A minibinder against ribosome maturation factor RimM

The binder covers a surface near the C-terminal end of the RimM sequence shown here, formed by several strands and their neighbouring loops. Aliphatic and aromatic side chains lie there among polar and charged ones. The protein comes from Enterobacterales and helps the small ribosomal subunit mature. All structures and effects described here are predicted, and none rests on measurement.

Target sequence: MNKLLSSIITAAQVKPIKPIIIGKIKSAYGIRGQLKVVSFTKETANIFTYQPWFVKKNQWQQIKLESWKLYNKNLIISIINIKNREAAILLTNCEIVIETAQLPELEKGQYYWKDLIGCQVITVNGYNMGKVVNLIETGSNEVLVVKSNPKDAFGIRERLIPFLDIQVIKNVDIMAKFIEVIWDPKF

Starting binder, 89 residues: MNAIETLLNMLKKIKKFLEKSKKDTEEKKEMLKDVKKIIKELEKAIKDGDYDEEEEFQFGDKKATFQSLIFLFVYNYQRYFKLKEKENQ

Modelled complex:
Amino acid sequence: MNKLLSSIITAAQVKPIKPIIIGKIKSAYGIRGQLKVVSFTKETANIFTYQPWFVKKNQWQQIKLESWKLYNKNLIISIINIKNREAAILLTNCEIVIETAQLPELEKGQYYWKDLIGCQVITVNGYNMGKVVNLIETGSNEVLVVKSNPKDAFGIRERLIPFLDIQVIKNVDIMAKFIEVIWDPKF
Amino acid sequence: MNAIETLLNMLKKIKKFLEKSKKDTEEKKEMLKDVKKIIKELEKAIKDGDYDEEEEFQFGDKKATFQSLIFLFVYNYQRYFKLKEKENQ
């Protein structure tokens, strides 16, 4: 309903400056206005350290979280003034966005998912295994989802490469858009 | 191929390496047993259509998530990598 969306909007009619997608609202959860979200951040709960969030349905809206919980690897949130399922459904499939200025300076050896997506993945022996198209969290380490080149020599369409510093990940060059890995390309 | 099937194929490659290894250590035997069990349950979940990449699902006698299966793969890949390096020395 427009009334409920206007309650969400009160502070944020303005488009976020240099917006970055950090997650997505998946679906309504339960009957009291909770929502499932997917985090694109390295540590799942880090998405909550970036406030405020912005979503775009018809126009940009700033949303303010009331609470959140982790349940079976799912992020469940409550949004201030969203108290029933009908209101929650209006936000489904909205991307969760922040302004680039909200990003903290990264500690050494840390990378944002946005900077890893699109990187070419090359073995230390020079084999190009394809391009990072997604990441999957496992609770301890991320896994790169690498879409193979169409002419992949091993016939592999997609590779799952654990982001394990030193053991697997040898070098990450965000500016050159490549990740050098110690990996058997037959995997 | 979806991510579950990719995971299965990667585990099968670890199994194949372990089966071809001529070293007969307790570490290899334990890894092979672990990997075989994971493959068996994953094949069953795929066949029965009982997996869900976003929700908890039945996996053998217990509940699993897709993320927990990726963790099991990463764990076994690390064991495989260490064993493979020892055999190359």

Each variant is compared with the baseline, the best design up to that point. Every change is made in the binder. The first baseline is the starting design, which cannot be placed on RimM with confidence.

The binder bearing M10->L, in helix 1, is predicted to underperform the baseline. Leucine keeps the position hydrophobic but is shorter and branched. Neither design has a reliable placement on the target, so contacts cannot explain the difference. M10 stays.

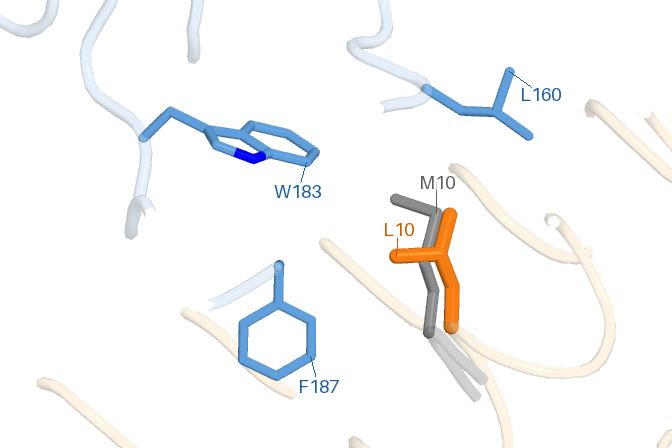
M10->L near target L160, W183 and F187, with the old side chain gray, the new one orange and target residues blue. Dashes in these pictures mark polar contacts in a single prediction; the discussion ignores those that don't recur across predictions.

For Y80->V, in helix 3, the call is that predicted binding is down. Again neither design settles into a dependable pose. Valine removes an aromatic ring and is generally a poor fit for helices, but either explanation is conjecture. The baseline keeps Y80.

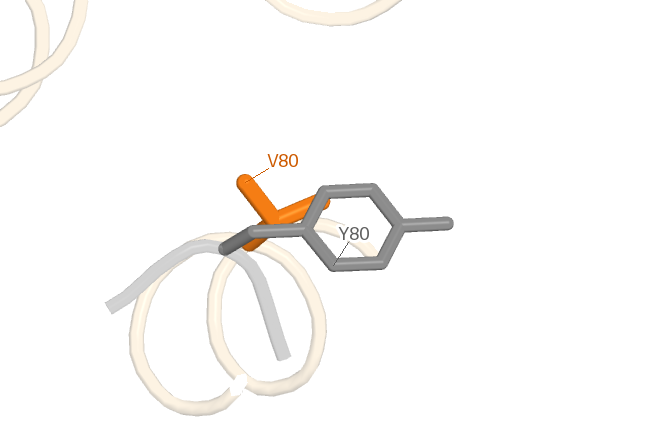
Y80->V, with the old binder laid onto the new pose and no target residue near enough to draw.

The change I70->L, also in helix 3, tightens the binder's modelled hold on the target. With isoleucine the placement is uncertain, whereas leucine rests against I136 and T138 of RimM in a defined complex. The two side chains are the same size, so shape is the likely cause: leucine branches farther from the backbone, which suits a helix and may fit this patch better. L70 is carried forward.

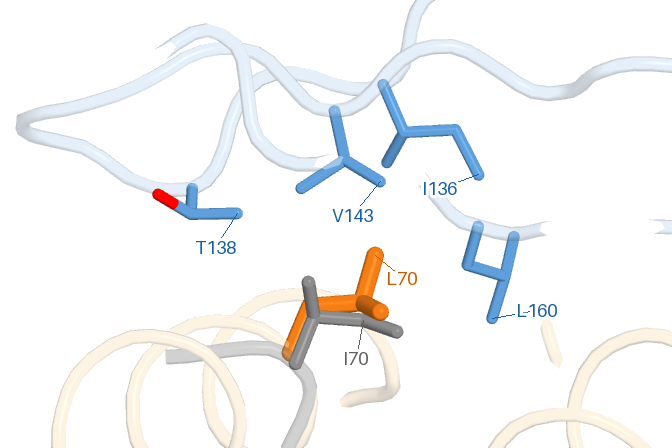
I70->L with target I136, T138, V143 and L160.

The binder bearing I14->M, in helix 1, is expected to engage the target far less tightly than the baseline does. I14 lies against F187, the last residue of the target chain, and with methionine the binder can no longer be placed reliably. A longer, more flexible side chain may support that aromatic ring less well. I14 is retained.

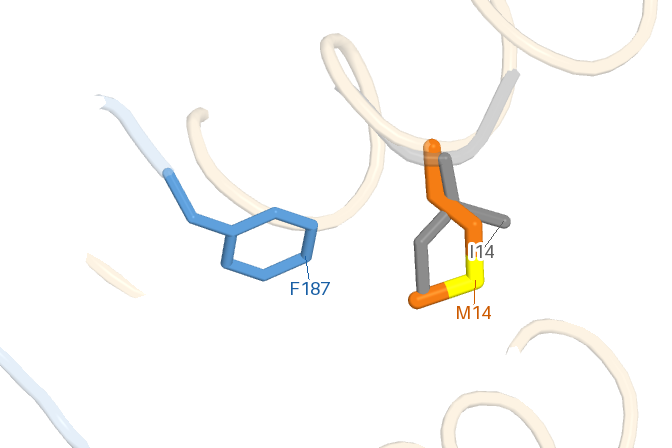
I14->M beside target F187, with the variant laid onto the earlier pose.

The variant with T25->S is predicted to perform about like the baseline. This position lies in a binder loop, and neither residue keeps up a contact with RimM. Losing a methyl group there appears to matter little, and the baseline is unchanged.

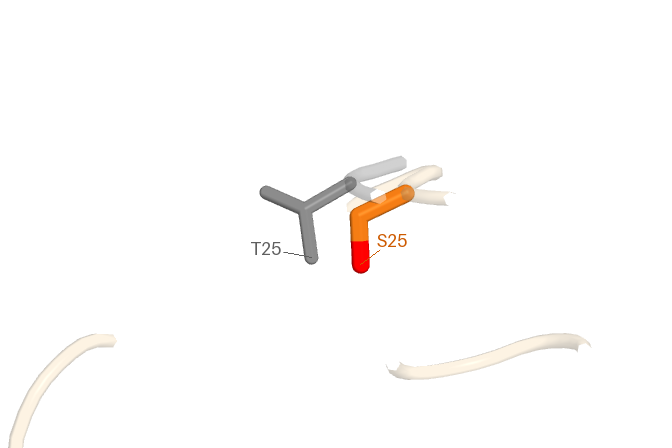
T25->S, with no target residue close enough to show.

With I14->T, computed binding is sharply down. In place of a defined complex with I14 against target F187, there is no trustworthy pose. Threonine branches as isoleucine does, but it is smaller and polar. Taken with the methionine variant, this suggests that neither branching nor hydrophobicity is enough alone, and I14 stays.

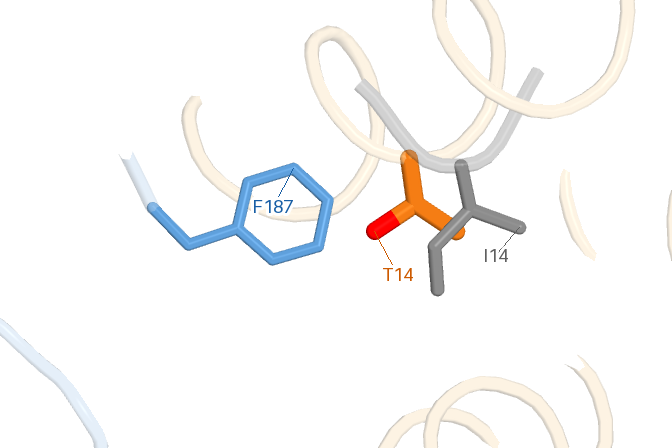
I14->T beside target F187.

The change M10->Q makes the predicted hold far tighter. Methionine touches L160, W183 and F187 of RimM. Glutamine gives up W183, keeps the other two, reaches R159 and forms a hydrogen bond to the backbone of L160. Elsewhere, binder T6 comes against target E158 and R159, and binder F73 against target L160. A strand backbone can offer unpaired polar groups even where its side chains are greasy, and the glutamine amide probably uses one to fix helix 1 in position. Q10 joins L70 in the baseline.

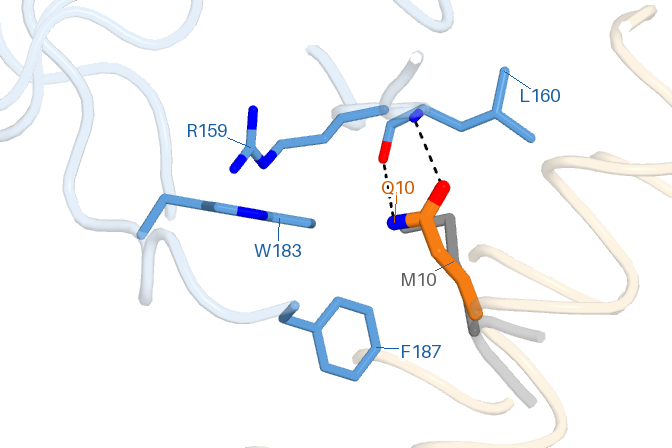
M10->Q among target R159, L160, W183 and F187.

The binder bearing F81->L, in helix 3, is modelled as engaging the target more tightly than the baseline does. Phenylalanine presses on target Q167, while leucine only grazes it. Two hydrogen bonds appear, one from binder Q78 to that same Q167 and one from binder K13 to the backbone of target F187. The smaller side chain may leave Q167 room to meet a polar partner that suits it better than a ring. L81 is carried forward.

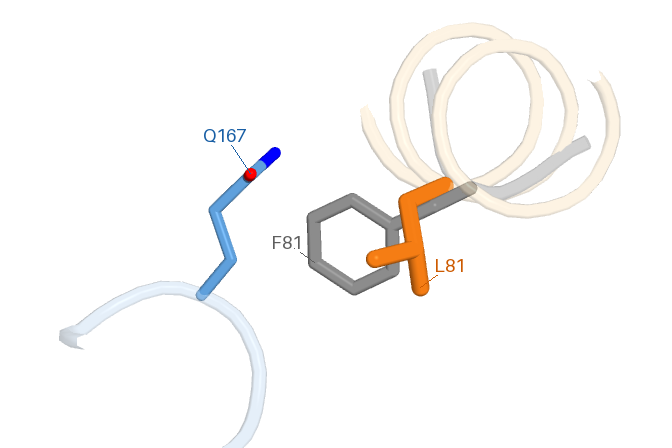
F81->L next to target Q167.

The variant with T6->E, in helix 1, is predicted to underperform the baseline by a wide margin. Threonine hydrogen-bonds to target E158 and sits along the strand from E158 to L160. With glutamate, the placement of the whole binder becomes uncertain. A plausible reason is that a compact hydrogen-bond donor gives way to a longer, negative side chain that E158 would repel. T6 stays.

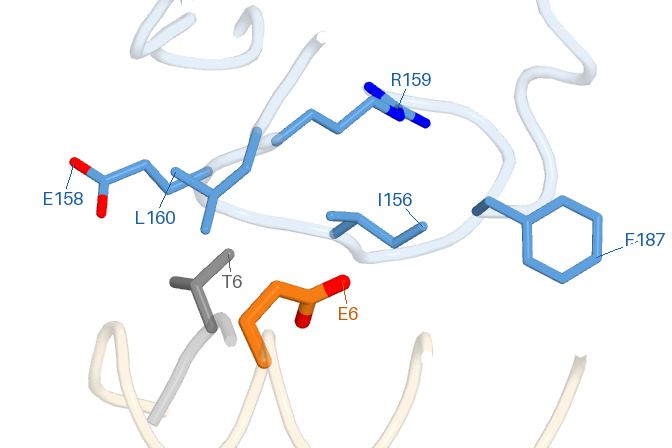
T6->E with target I156, E158, R159, L160 and F187.

For F73->Y, in helix 3, predicted binding is essentially flat. Phenylalanine contacts P162 and F187 of RimM. Tyrosine keeps P162, exchanges F187 for L160 and hydrogen-bonds to the L160 backbone. Binder F71 also meets target S140, but binder K13 loses its bond to the F187 backbone. The gains and losses seem to cancel, so a new hydrogen bond need not improve a design. The baseline keeps F73.

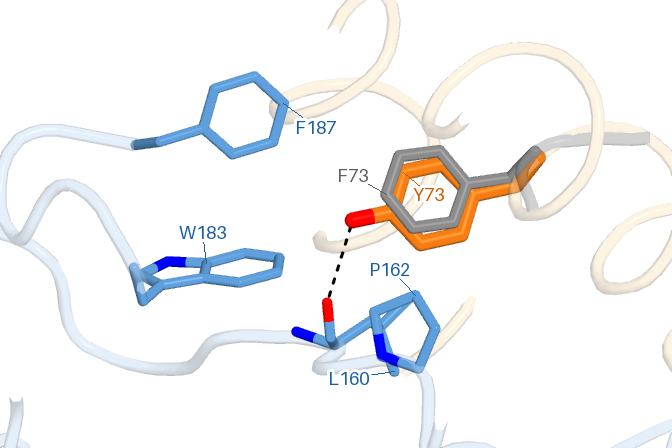
F73->Y among target L160, P162, W183 and F187.

The change M1->R leaves the computed hold neither appreciably tighter nor looser. At the very start of the binder, methionine only brushes target E158, and arginine finds no lasting partner. Its charge could complement that glutamate, but a chain end may be too mobile to sustain the pairing. M1 remains.

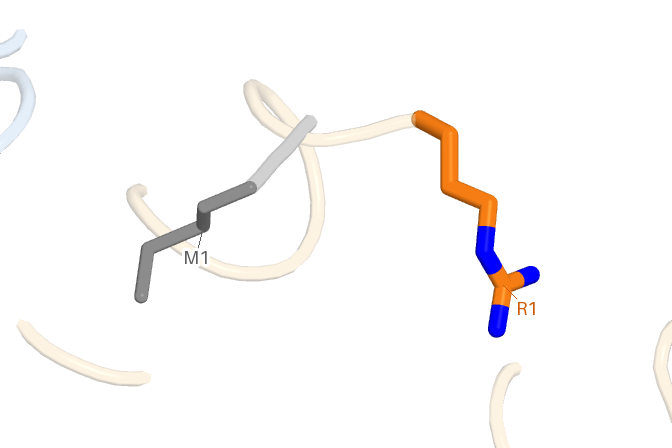
M1->R, with the old binder laid onto the new pose and no target residue within drawing range.

The binder bearing Q10->I is expected to engage the target much less tightly than the baseline does. Isoleucine contacts W183 and F187 of RimM but leaves L160, and its side chain cannot make the backbone hydrogen bond. Binder T6 also loses its bond to target E158 and its packing on E158 and R159. New contacts from binder F71 to target S140 and binder Y77 to target V168 do not compensate. Both methionine and isoleucine fall well short of glutamine, and leucine trails methionine in the starting design, which supports the inference that the amide secures helix 1 to the strand. Q10 stays.

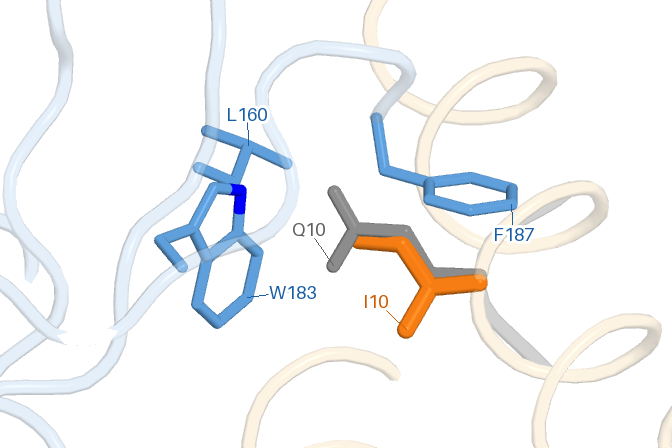
Q10->I near target L160, W183 and F187, with the old binder laid onto the new pose.

The variant with K13->L, in helix 1, is predicted to underperform the baseline. Lysine lies against target F187 and donates hydrogen bonds to the backbone of K186 and F187. Leucine preserves only the nonpolar contact, although binder Q10 gains one with target R159. The oxygen atoms at the end of the target chain probably favor lysine's charged tip. K13 is retained.

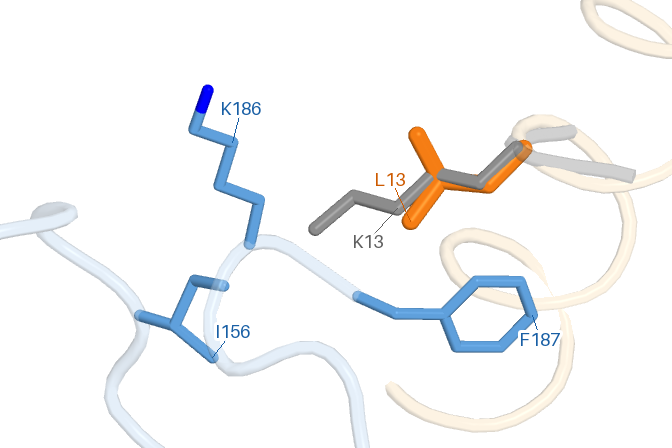
K13->L with target I156, K186 and F187.

With L7->Y, also in helix 1, modelled binding is far down. Leucine sits against target L160, which the larger tyrosine hardly touches. Binder K13 loses its hydrogen bond to target F187, binder F73 loses contact with the same residue, and the salt bridge from binder K84 to target D184 disappears. Binder F71 and Y77 pick up target S140 and P162, respectively. Such scattered effects suggest that the ring shifts how both helices are seated. L7 stays.

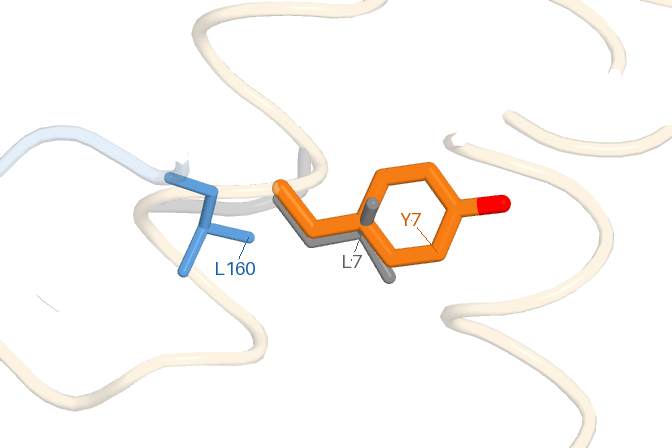
L7->Y beside target L160.

The change Y80->E makes the predicted hold far looser. In the baseline, tyrosine rests on target F187, and with glutamate no dependable complex emerges. A carboxylate is a poor partner for a phenyl ring and may also be repelled by target D184 in the same loop. Since valine also fares worse in the starting design, the position seems to favor a broad aromatic surface. Y80 is kept.

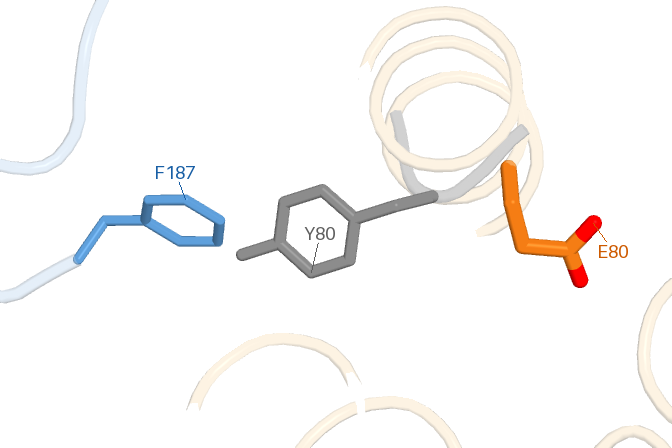
Y80->E beside target F187, with the variant laid onto the earlier pose.

The binder bearing Y77->K, in helix 3, is computed to engage the target far less tightly than the baseline does. Tyrosine contacts both W183 and F187 of RimM, while the lysine variant has no well-defined placement. A slender, charged side chain presumably cannot replace a ring against these two aromatic residues. Y77 stays.

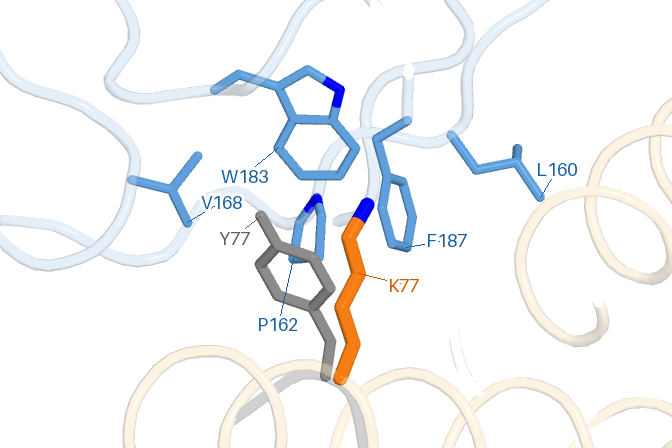
Y77->K with target L160, P162, V168, W183 and F187, with the variant laid onto the earlier pose.

The best design overall carries M10->Q + I70->L + F81->L. It is predicted to be far better than the starting design, and its interface is modelled with confidence.

Final binder sequence: MNAIETLLNQLKKIKKFLEKSKKDTEEKKEMLKDVKKIIKELEKAIKDGDYDEEEEFQFGDKKATFQSLLFLFVYNYQRYLKLKEKENQ

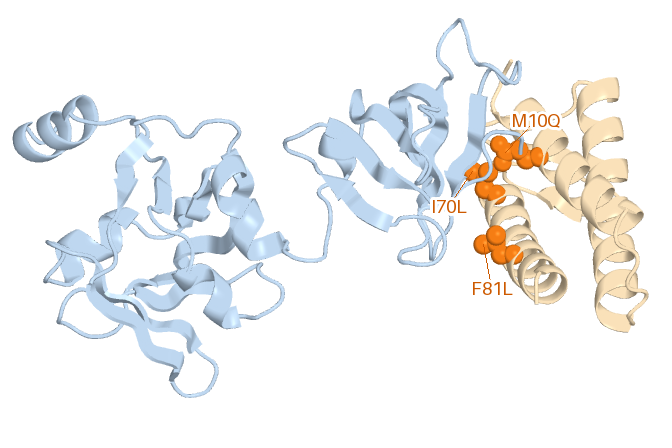
The whole final complex, with RimM pale blue, the binder pale orange and the side chains that differ from the start as orange spheres.

The predictions favor a binder that lays two helices on RimM, combining nonpolar packing with a few well-placed hydrogen bonds. On helix 1, they favor a small hydrogen-bond donor at position 6 for target E158, leucine at 7 against target L160, and glutamine at 10 to reach the L160 backbone. Lysine at 13 meets the backbone at the end of the target chain, and isoleucine at 14 supports target F187.

On helix 3, they favor leucine at 70 against target I136 and V143, and aromatic residues at 73, 77 and 80 around target P162, W183 and F187. Either phenylalanine or tyrosine serves at 73, and leucine is preferred to phenylalanine at 81, beside target Q167. Binder F66 and V74 add nonpolar contacts, and binder Q78 and K84 pair with target Q167 and D184, though no variant tests these four positions.

The predictions argue against an acid facing target E158, a bulky ring at binder position 7, purely nonpolar side chains at 10 or 13, a flexible or polar substitute at 14, and charges in place of the rings at 77 and 80. The changes tried at positions 1 and 25, which have little or no contact with RimM, make little predicted difference.